The target was an SRPBCC family protein from Paracoccaceae.

Target sequence: MKFSNRVDVALPADQLFEQLTDIPALERAAMKKGVVMHRLDSLPEKGAGMSWDVGFRLRGKPRQMIVDVARYEAPARIDYCGTSSGFELTLVLEFTALAPRRSRMATLLEIKPRTLGGRLLLQSARLGRANLDRRYDERIKSFLRDLESRAA

Starting nanobody, numbered sequentially along the chain: QVQLQESGGGLEQPGGSLRLSCATSGVFIEVITMGWYRQAPGKQRELVATFLGAGRIVYADFVEGRFTISRDNAKNTVYLQMNGLRPEDTAVYYCHARVIHRGTGLIGAYWGQGTQVTVSS

The predicted pose of the binder on its target:
Amino acid sequence: MKFSNRVDVALPADQLFEQLTDIPALERAAMKKGVVMHRLDSLPEKGAGMSWDVGFRLRGKPRQMIVDVARYEAPARIDYCGTSSGFELTLVLEFTALAPRRSRMATLLEIKPRTLGGRLLLQSARLGRANLDRRYDERIKSFLRDLESRAA
Amino acid sequence: QVQLQESGGGLEQPGGSLRLSCATSGVFIEVITMGWYRQAPGKQRELVATFLGAGRIVYADFVEGRFTISRDNAKNTVYLQMNGLRPEDTAVYYCHARVIHRGTGLIGAYWGQGTQVTVSS
């Protein structure tokens, strides 16, 4: 199951990339939303191989995921991979300069089942696909608006 | 019950070599990540090398091509070939694994007891 969108942002592409890869700020923002993150790597610089053990709640149930950065090409692209018991996730973020103070972020989220139960859940979710697509777009845009307000 | 058992540590001269191994035991588990961390006295534990999901490999920058991680999937065993050893490589080396427990679907994190690597100055 795939989700994608494109969002134009009133920031230079390199600045947008830097804000979206400000790891301490992302970790703090996640904790405010009740997401528990434990860093697993000790890399001195940002890059591929950054990794976290992530705990969160989904519809009231506790969930866990291992998240790692599979590809890191500043300032143009970053790929995240997430692994949980039922699912494997890939999130690709690409950044394109449109003008000196304007850029586009393209996102692609792919969700693959790891279990029969996960497969059945994704098949069920396709029945509400249009609603899920709308919520995905809204979540990405809301996140970016929050980011832009902090940059101001 | 998941258990990690390291072996292969010891004393070496600068420029020498060691091979560490770590076996993961347990029933109804799937190993997702498996690799090596180290901790020198007075320092924080730091990544050395690990397999991530989908078989990707990461090395810390300080490895500088001197160490090679490998695995035997049939034995749930990971190896670290350490070449060109330096005094600053002196540390306790720990095996770490993240596994999915099939019965619960929960992710567990497990550490071995560690194996000492000492490189004389």

All structures and binding outcomes here were computed predictions, with no experiment behind them.

The first candidate swapped arginine 56 to lysine, glycine 105 to phenylalanine and isoleucine 107 to valine, and the prediction was that binding would weaken. In the starting design, which served as the template, CDR2's Arg56 formed a salt bridge with target Asp68. In CDR3, the backbones of Gly105 and Ile107 hydrogen-bonded to target Ser85 and Gln64, respectively. The variant could not be placed reliably, and no single swap could be blamed.

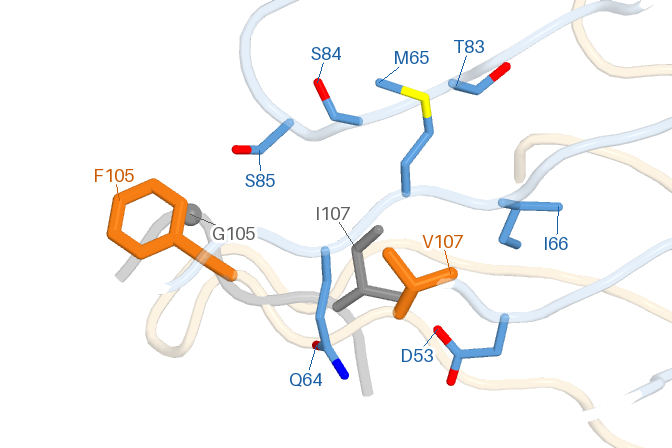
Isoleucine 107 to valine and glycine 105 to phenylalanine near target Gln64, Ile66 and Ser85, with old side chains gray, new ones orange and target residues blue. Each close-up shows one of several predicted models, with close polar atoms joined by dashes; some don't hold up in repeat predictions, and the text doesn't count them.

The candidate bearing isoleucine 100 to glutamate and glycine 105 to serine was predicted to engage the target less tightly than the template. Both CDR3 residues had met target Ser85, Ile100 through its side chain and Gly105 through its backbone. No dependable complex emerged. Burying a charge or losing glycine's flexibility could each have been costly.

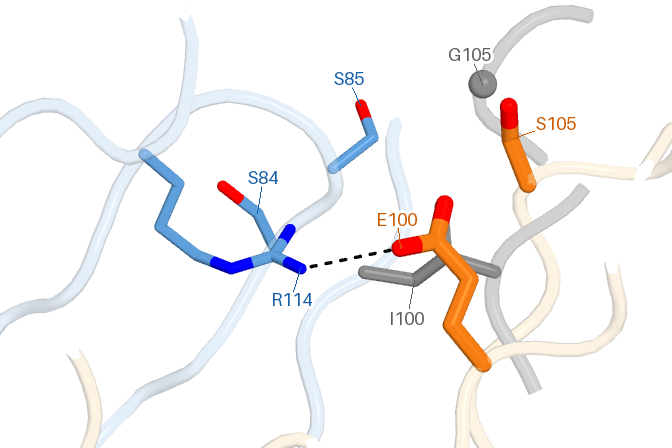
Isoleucine 100 to glutamate and glycine 105 to serine near target Ser84, Ser85 and Arg114.

Swapping isoleucine 32 to aspartate and leucine 52 to phenylalanine destabilized the modelled complex. Ile32 in CDR1 had rested on target Ile66 and Thr83, and Leu52 in CDR2 against target Asp68. The new binding geometry was uncertain, but aspartate seemed ill suited to a largely nonpolar patch, and the aromatic ring may have lacked room.

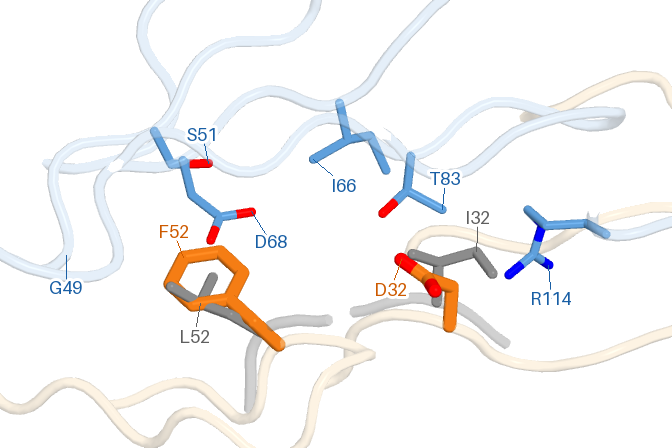
Leucine 52 to phenylalanine and isoleucine 32 to aspartate, overlaid on the template's pose, near target Ile66, Asp68 and Thr83.

With glycine 53 to aspartate, tyrosine 59 to glutamine and histidine 96 to tyrosine, the next candidate was expected to bind less readily. Gly53 in CDR2 had only grazed target Asp68, while Tyr59 in CDR2 and His96 in CDR3 had no lasting contact. The variant found no convincing placement. Crowding or charge repulsion at position 53 was plausible, though that swap was not isolated.

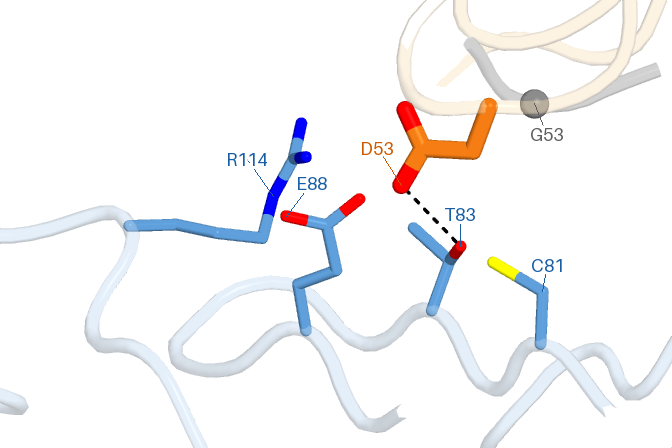
Glycine 53 to aspartate near target Cys81, Thr83 and Glu88.

Methionine 34 to glutamine, together with isoleucine 107 to valine, made the binder bind better in the prediction. Position 34 in CDR1 had no steady contact with the target before or after. Val107 kept the backbone hydrogen bond to target Gln64 and lay against Asp53 and Ile66, whereas isoleucine had covered Gln64, Met65 and Ile66. Elsewhere, Arg56 gained a salt bridge to target Asp79, Val58 reached target Ala70, and Ile100 reached target Thr83. Neither swap could be credited alone, and both passed into the new template.

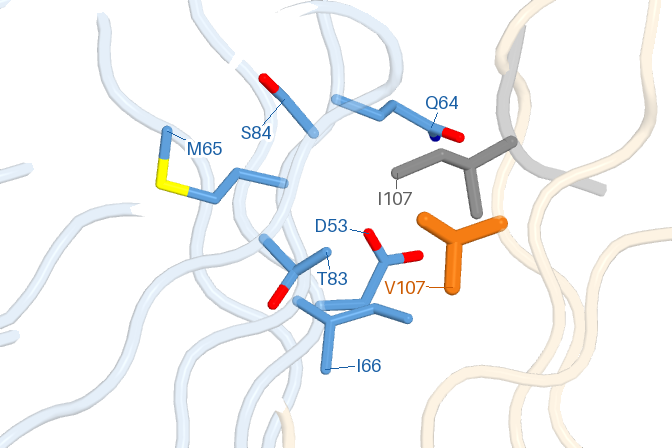
Isoleucine 107 to valine near target Asp53, Gln64, Met65 and Ile66.

The forecast for glycine 53 to serine was weaker binding. Glycine had skimmed target Asp68, Cys81, Thr83 and Glu88. Serine added a hydrogen bond to Thr83, but the binder's Arg56 lost its salt bridge to target Asp79, and Val58 left target Ala70. Even a small side chain apparently nudged CDR2 out of place, costing more than the new bond returned.

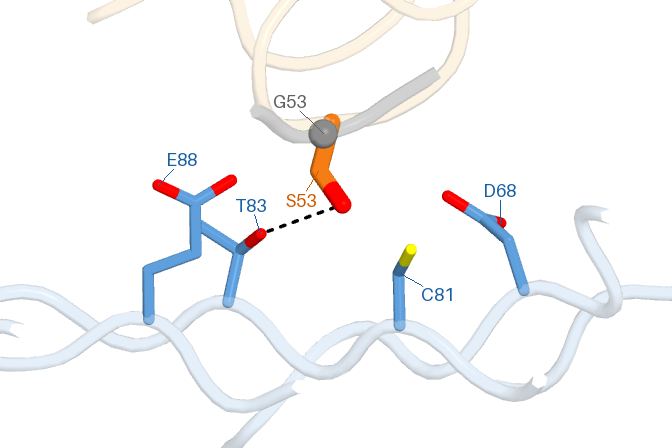
Glycine 53 to serine among target Asp68, Cys81, Thr83 and Glu88.

A candidate carrying leucine 106 to methionine was computed to hold the target about as tightly as the template did. Both side chains leaned on target Gln64 from CDR3, so either of these similarly sized hydrophobic residues seemed adequate. The template kept leucine.

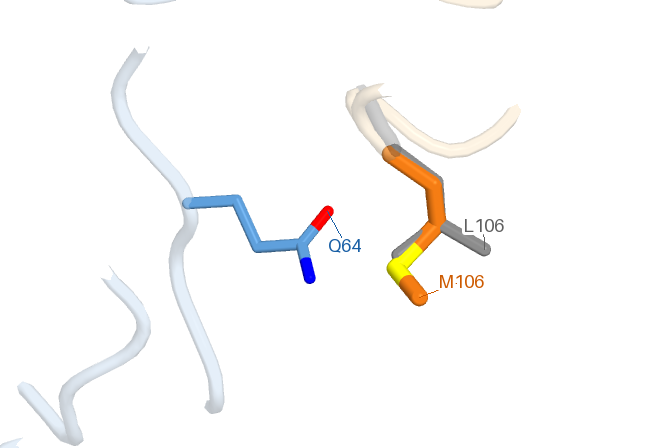
Leucine 106 to methionine beside target Gln64.

Threonine 104 to serine left the predicted stability of the complex essentially unchanged. Neither residue at this CDR3 position made a persistent contact. The binder's Arg56 and Val58 slipped off target Cys81 and Ala70, respectively, with no evident penalty, and the swap was not retained.

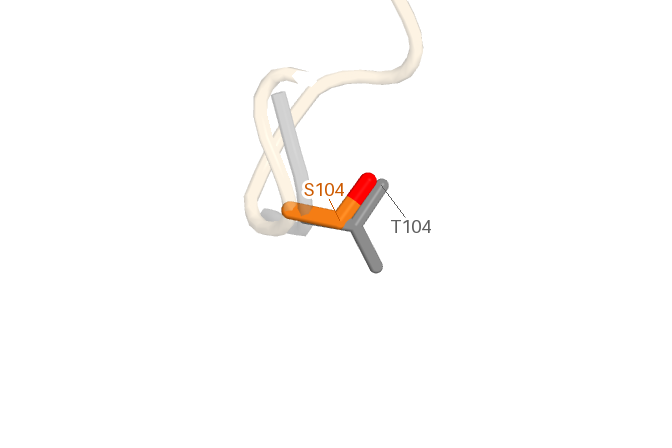
Threonine 104 to serine, with no target residue near enough to be drawn.

Given leucine 52 to isoleucine, alanine 54 to asparagine and valine 107 to glutamate, the binder was predicted to bind far less readily. Leu52 had covered target Asp68 and Ala70, Ala54 in CDR2 had touched target Glu88 and hydrogen-bonded to it through the backbone, and Val107 had sat on target Asp53 and Ile66. No trustworthy arrangement remained. Glutamate between an acidic and a hydrophobic residue was a likely liability, although the CDR2 swaps may have contributed.

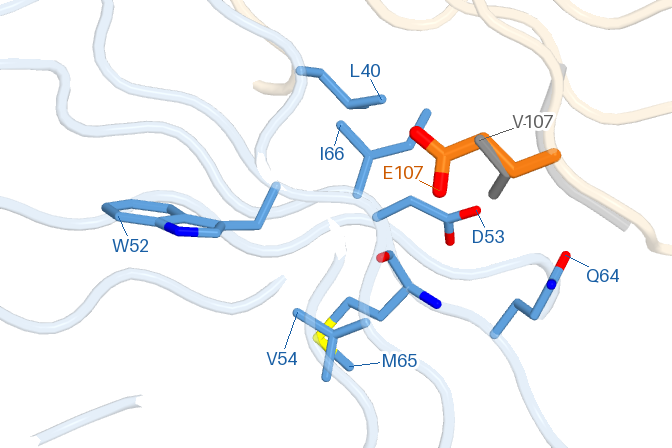
Valine 107 to glutamate, overlaid on the template's pose, near target Asp53, Gln64 and Ile66.

Valine 107 to alanine made the modelled binding worse. Alanine still touched target Ile66, but gave up the contact with Asp53 and the backbone hydrogen bond to Gln64. The binder's Arg56 and Val58 also lost target Cys81 and Ala70. A methyl group was probably too small to seat this part of CDR3.

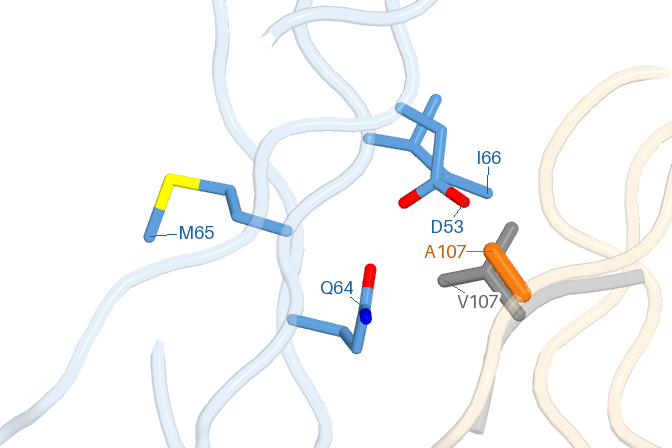
Valine 107 to alanine near target Asp53, Gln64 and Ile66.

For valine 58 to glutamate, the expectation was much weaker binding. Val58 in CDR2 had nestled against target Ala48 and Ala70, and the variant had no well-defined position on the target. Those alanine side chains offered a carboxylate no partner, which probably made the charge expensive to bury.

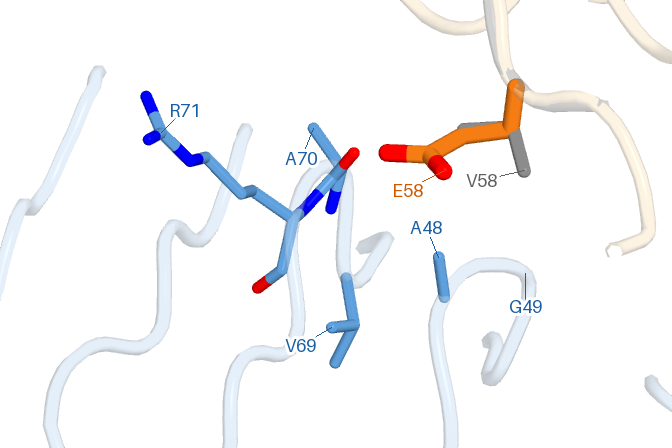
Valine 58 to glutamate, overlaid on the template's pose, near target Ala48 and Ala70.

The candidate with valine 107 to histidine was predicted to engage the target far less tightly than the template. Valine's fit against target Asp53 and Ile66, and its backbone bond to Gln64, gave way to an unresolved complex. Taken with the alanine result, this suggested that the site needed aliphatic bulk, which a flat, polar ring could not supply.

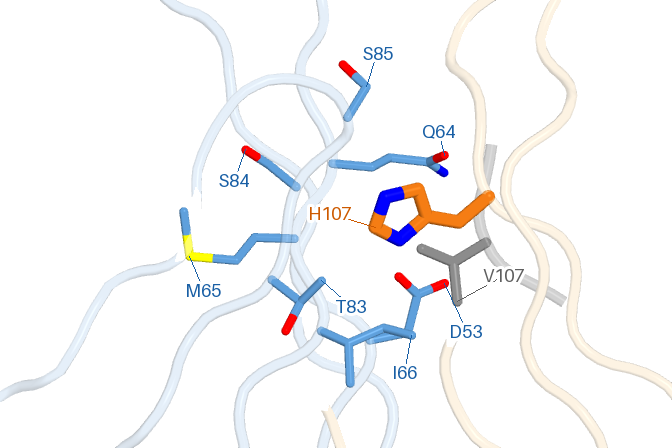
Valine 107 to histidine near target Asp53, Gln64 and Ile66.

Leucine 52 to arginine strongly destabilized the computed complex. Leucine had lain across target Asp68 and Ala70, and with arginine the binder could not be positioned with any certainty. The nearby acid did not make a positive charge welcome. Leucine's shape probably mattered more, and the binder's Arg98 already paired with Asp68.

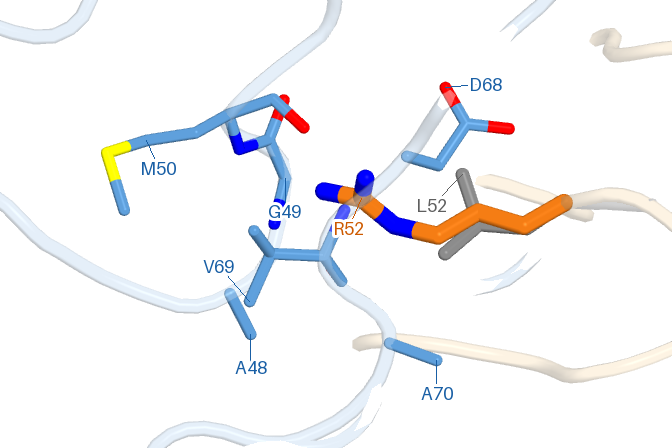
Leucine 52 to arginine, overlaid on the template's pose, near target Asp68 and Ala70.

With arginine 98 to valine, the binder was predicted to bind far more readily. Arg98 in CDR3 had lain on target Leu40 and Ile66 while hydrogen-bonding to Ser51 and forming a salt bridge with Asp68. Valine kept only the hydrophobic contacts. Around it, the Gly53 backbone gained a hydrogen bond to target Asp68, His96 gained one to the backbone of target Leu40, and Ile100 moved from target Thr83, Ser84 and Ser85 onto Ile66. A compact nonpolar residue apparently let the surfaces settle together, outweighing arginine's polar bonds. This candidate became the template.

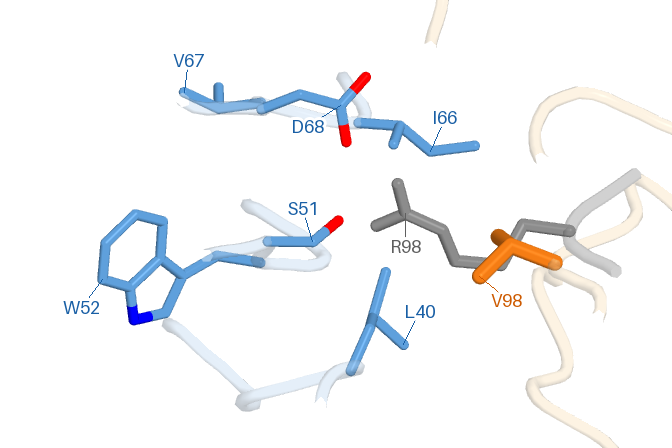
Arginine 98 to valine near target Leu40, Ser51, Ile66 and Asp68.

Leucine 52 to threonine, alanine 54 to glycine and arginine 56 to tyrosine together made the predicted binding far worse. Leu52 had covered target Asp68 and Ala70, Ala54 had met Cys81 and Glu88, and Arg56 had stretched over Ala70 and Cys81 to pair with Asp79. No credible complex was obtained. The swaps trimmed CDR2's nonpolar surface at positions 52 and 54 and removed the charge at 56, but their shares could not be separated.

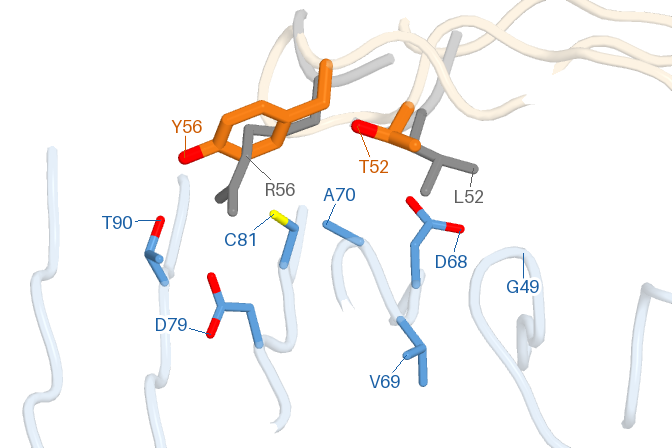
Arginine 56 to tyrosine and leucine 52 to threonine near target Asp68, Ala70, Asp79 and Cys81.

The prediction for histidine 101 to tyrosine, leucine 106 to methionine and valine 107 to isoleucine was stronger binding. Position 101 in CDR3 stayed clear of the target, and Met106 just brushed target Gln64, where leucine no longer held a contact. Ile107 kept valine's contacts with target Asp53, Gln64 and Ile66, trading Leu40 for Met65. Framework Tyr37 gained a hydrogen bond to the backbone of target Ser42, and Ile100 regained target Thr83 and Ser84, while Ala54 lost its backbone bond to target Glu88. The gain could not be assigned to one swap, and all three entered the template.

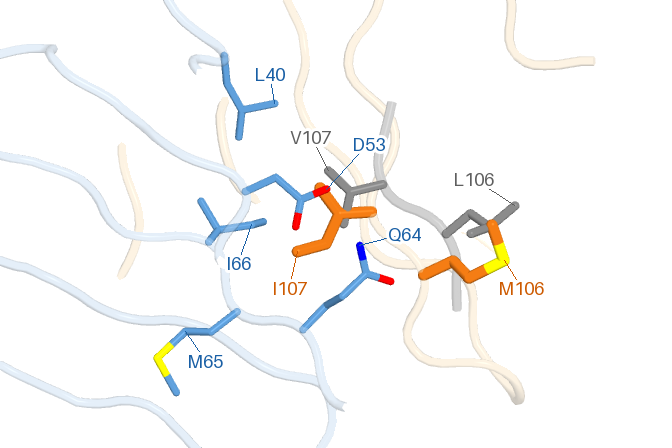
Valine 107 to isoleucine and leucine 106 to methionine near target Asp53, Gln64, Met65 and Ile66.

The candidate bearing glutamate 30 to tyrosine and isoleucine 32 to tryptophan was expected to hold the target much less tightly than the template. In CDR1, Glu30 had formed a salt bridge with target Arg114, and Ile32 had fitted against target Ile66 and Thr83. The variant's placement was unreliable. Losing the charge pair, crowding the patch with tryptophan, or both could have been responsible.

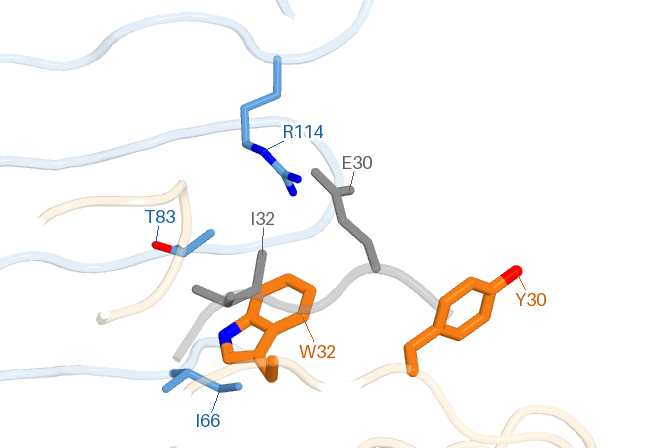
Isoleucine 32 to tryptophan and glutamate 30 to tyrosine near target Ile66, Thr83 and Arg114.

The best design was therefore the template carrying Gln34, Val98, Tyr101 and Met106, with the original Ile107 restored. Its interface was modelled with confidence, and its predicted binding was far better than that of the starting nanobody.

Final sequence: QVQLQESGGGLEQPGGSLRLSCATSGVFIEVITQGWYRQAPGKQRELVATFLGAGRIVYADFVEGRFTISRDNAKNTVYLQMNGLRPEDTAVYYCHAVVIYRGTGMIGAYWGQGTQVTVSS

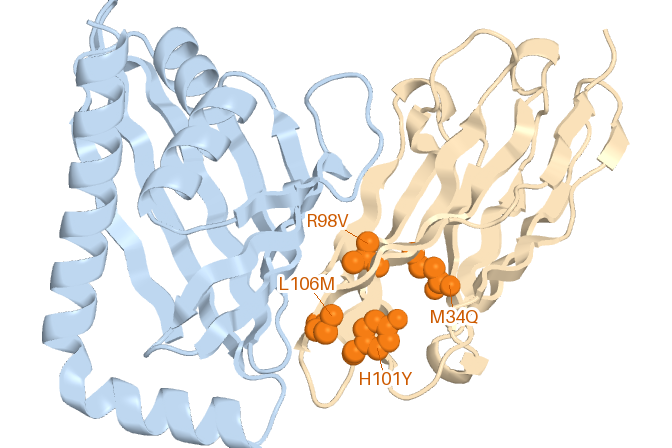
The whole final complex, with the target pale blue, the binder pale orange and side chains that differ from the start as orange spheres.

Overall, the predictions favored aliphatic side chains around target Ile66, supplied by the binder's Ile32, Val98, Ile100 and Ile107. The clearest single gain came from valine in place of arginine at 98, beside target Leu40. Position 107 accepted valine or isoleucine, but fared poorly with alanine or histidine, and with glutamate in a combined swap.

In CDR2, the predictions favored Leu52 and Val58 around target Ala70, and a bare Gly53 whose backbone could reach target Asp68. Charges at 52 or 58 and a side chain at 53 were things to avoid. The best design also kept Ala54 against target Cys81 and Glu88, and salt bridges from Glu30 to target Arg114 and from Arg56 to target Asp79, though none of these binder residues was varied alone. His96 and framework Tyr37, Leu47 and Trp111 held the target loop from Leu40 to Leu43, while positions 104 and 106 tolerated conservative swaps. Where the two competed, the predictions preferred a close fit to an extra polar bond.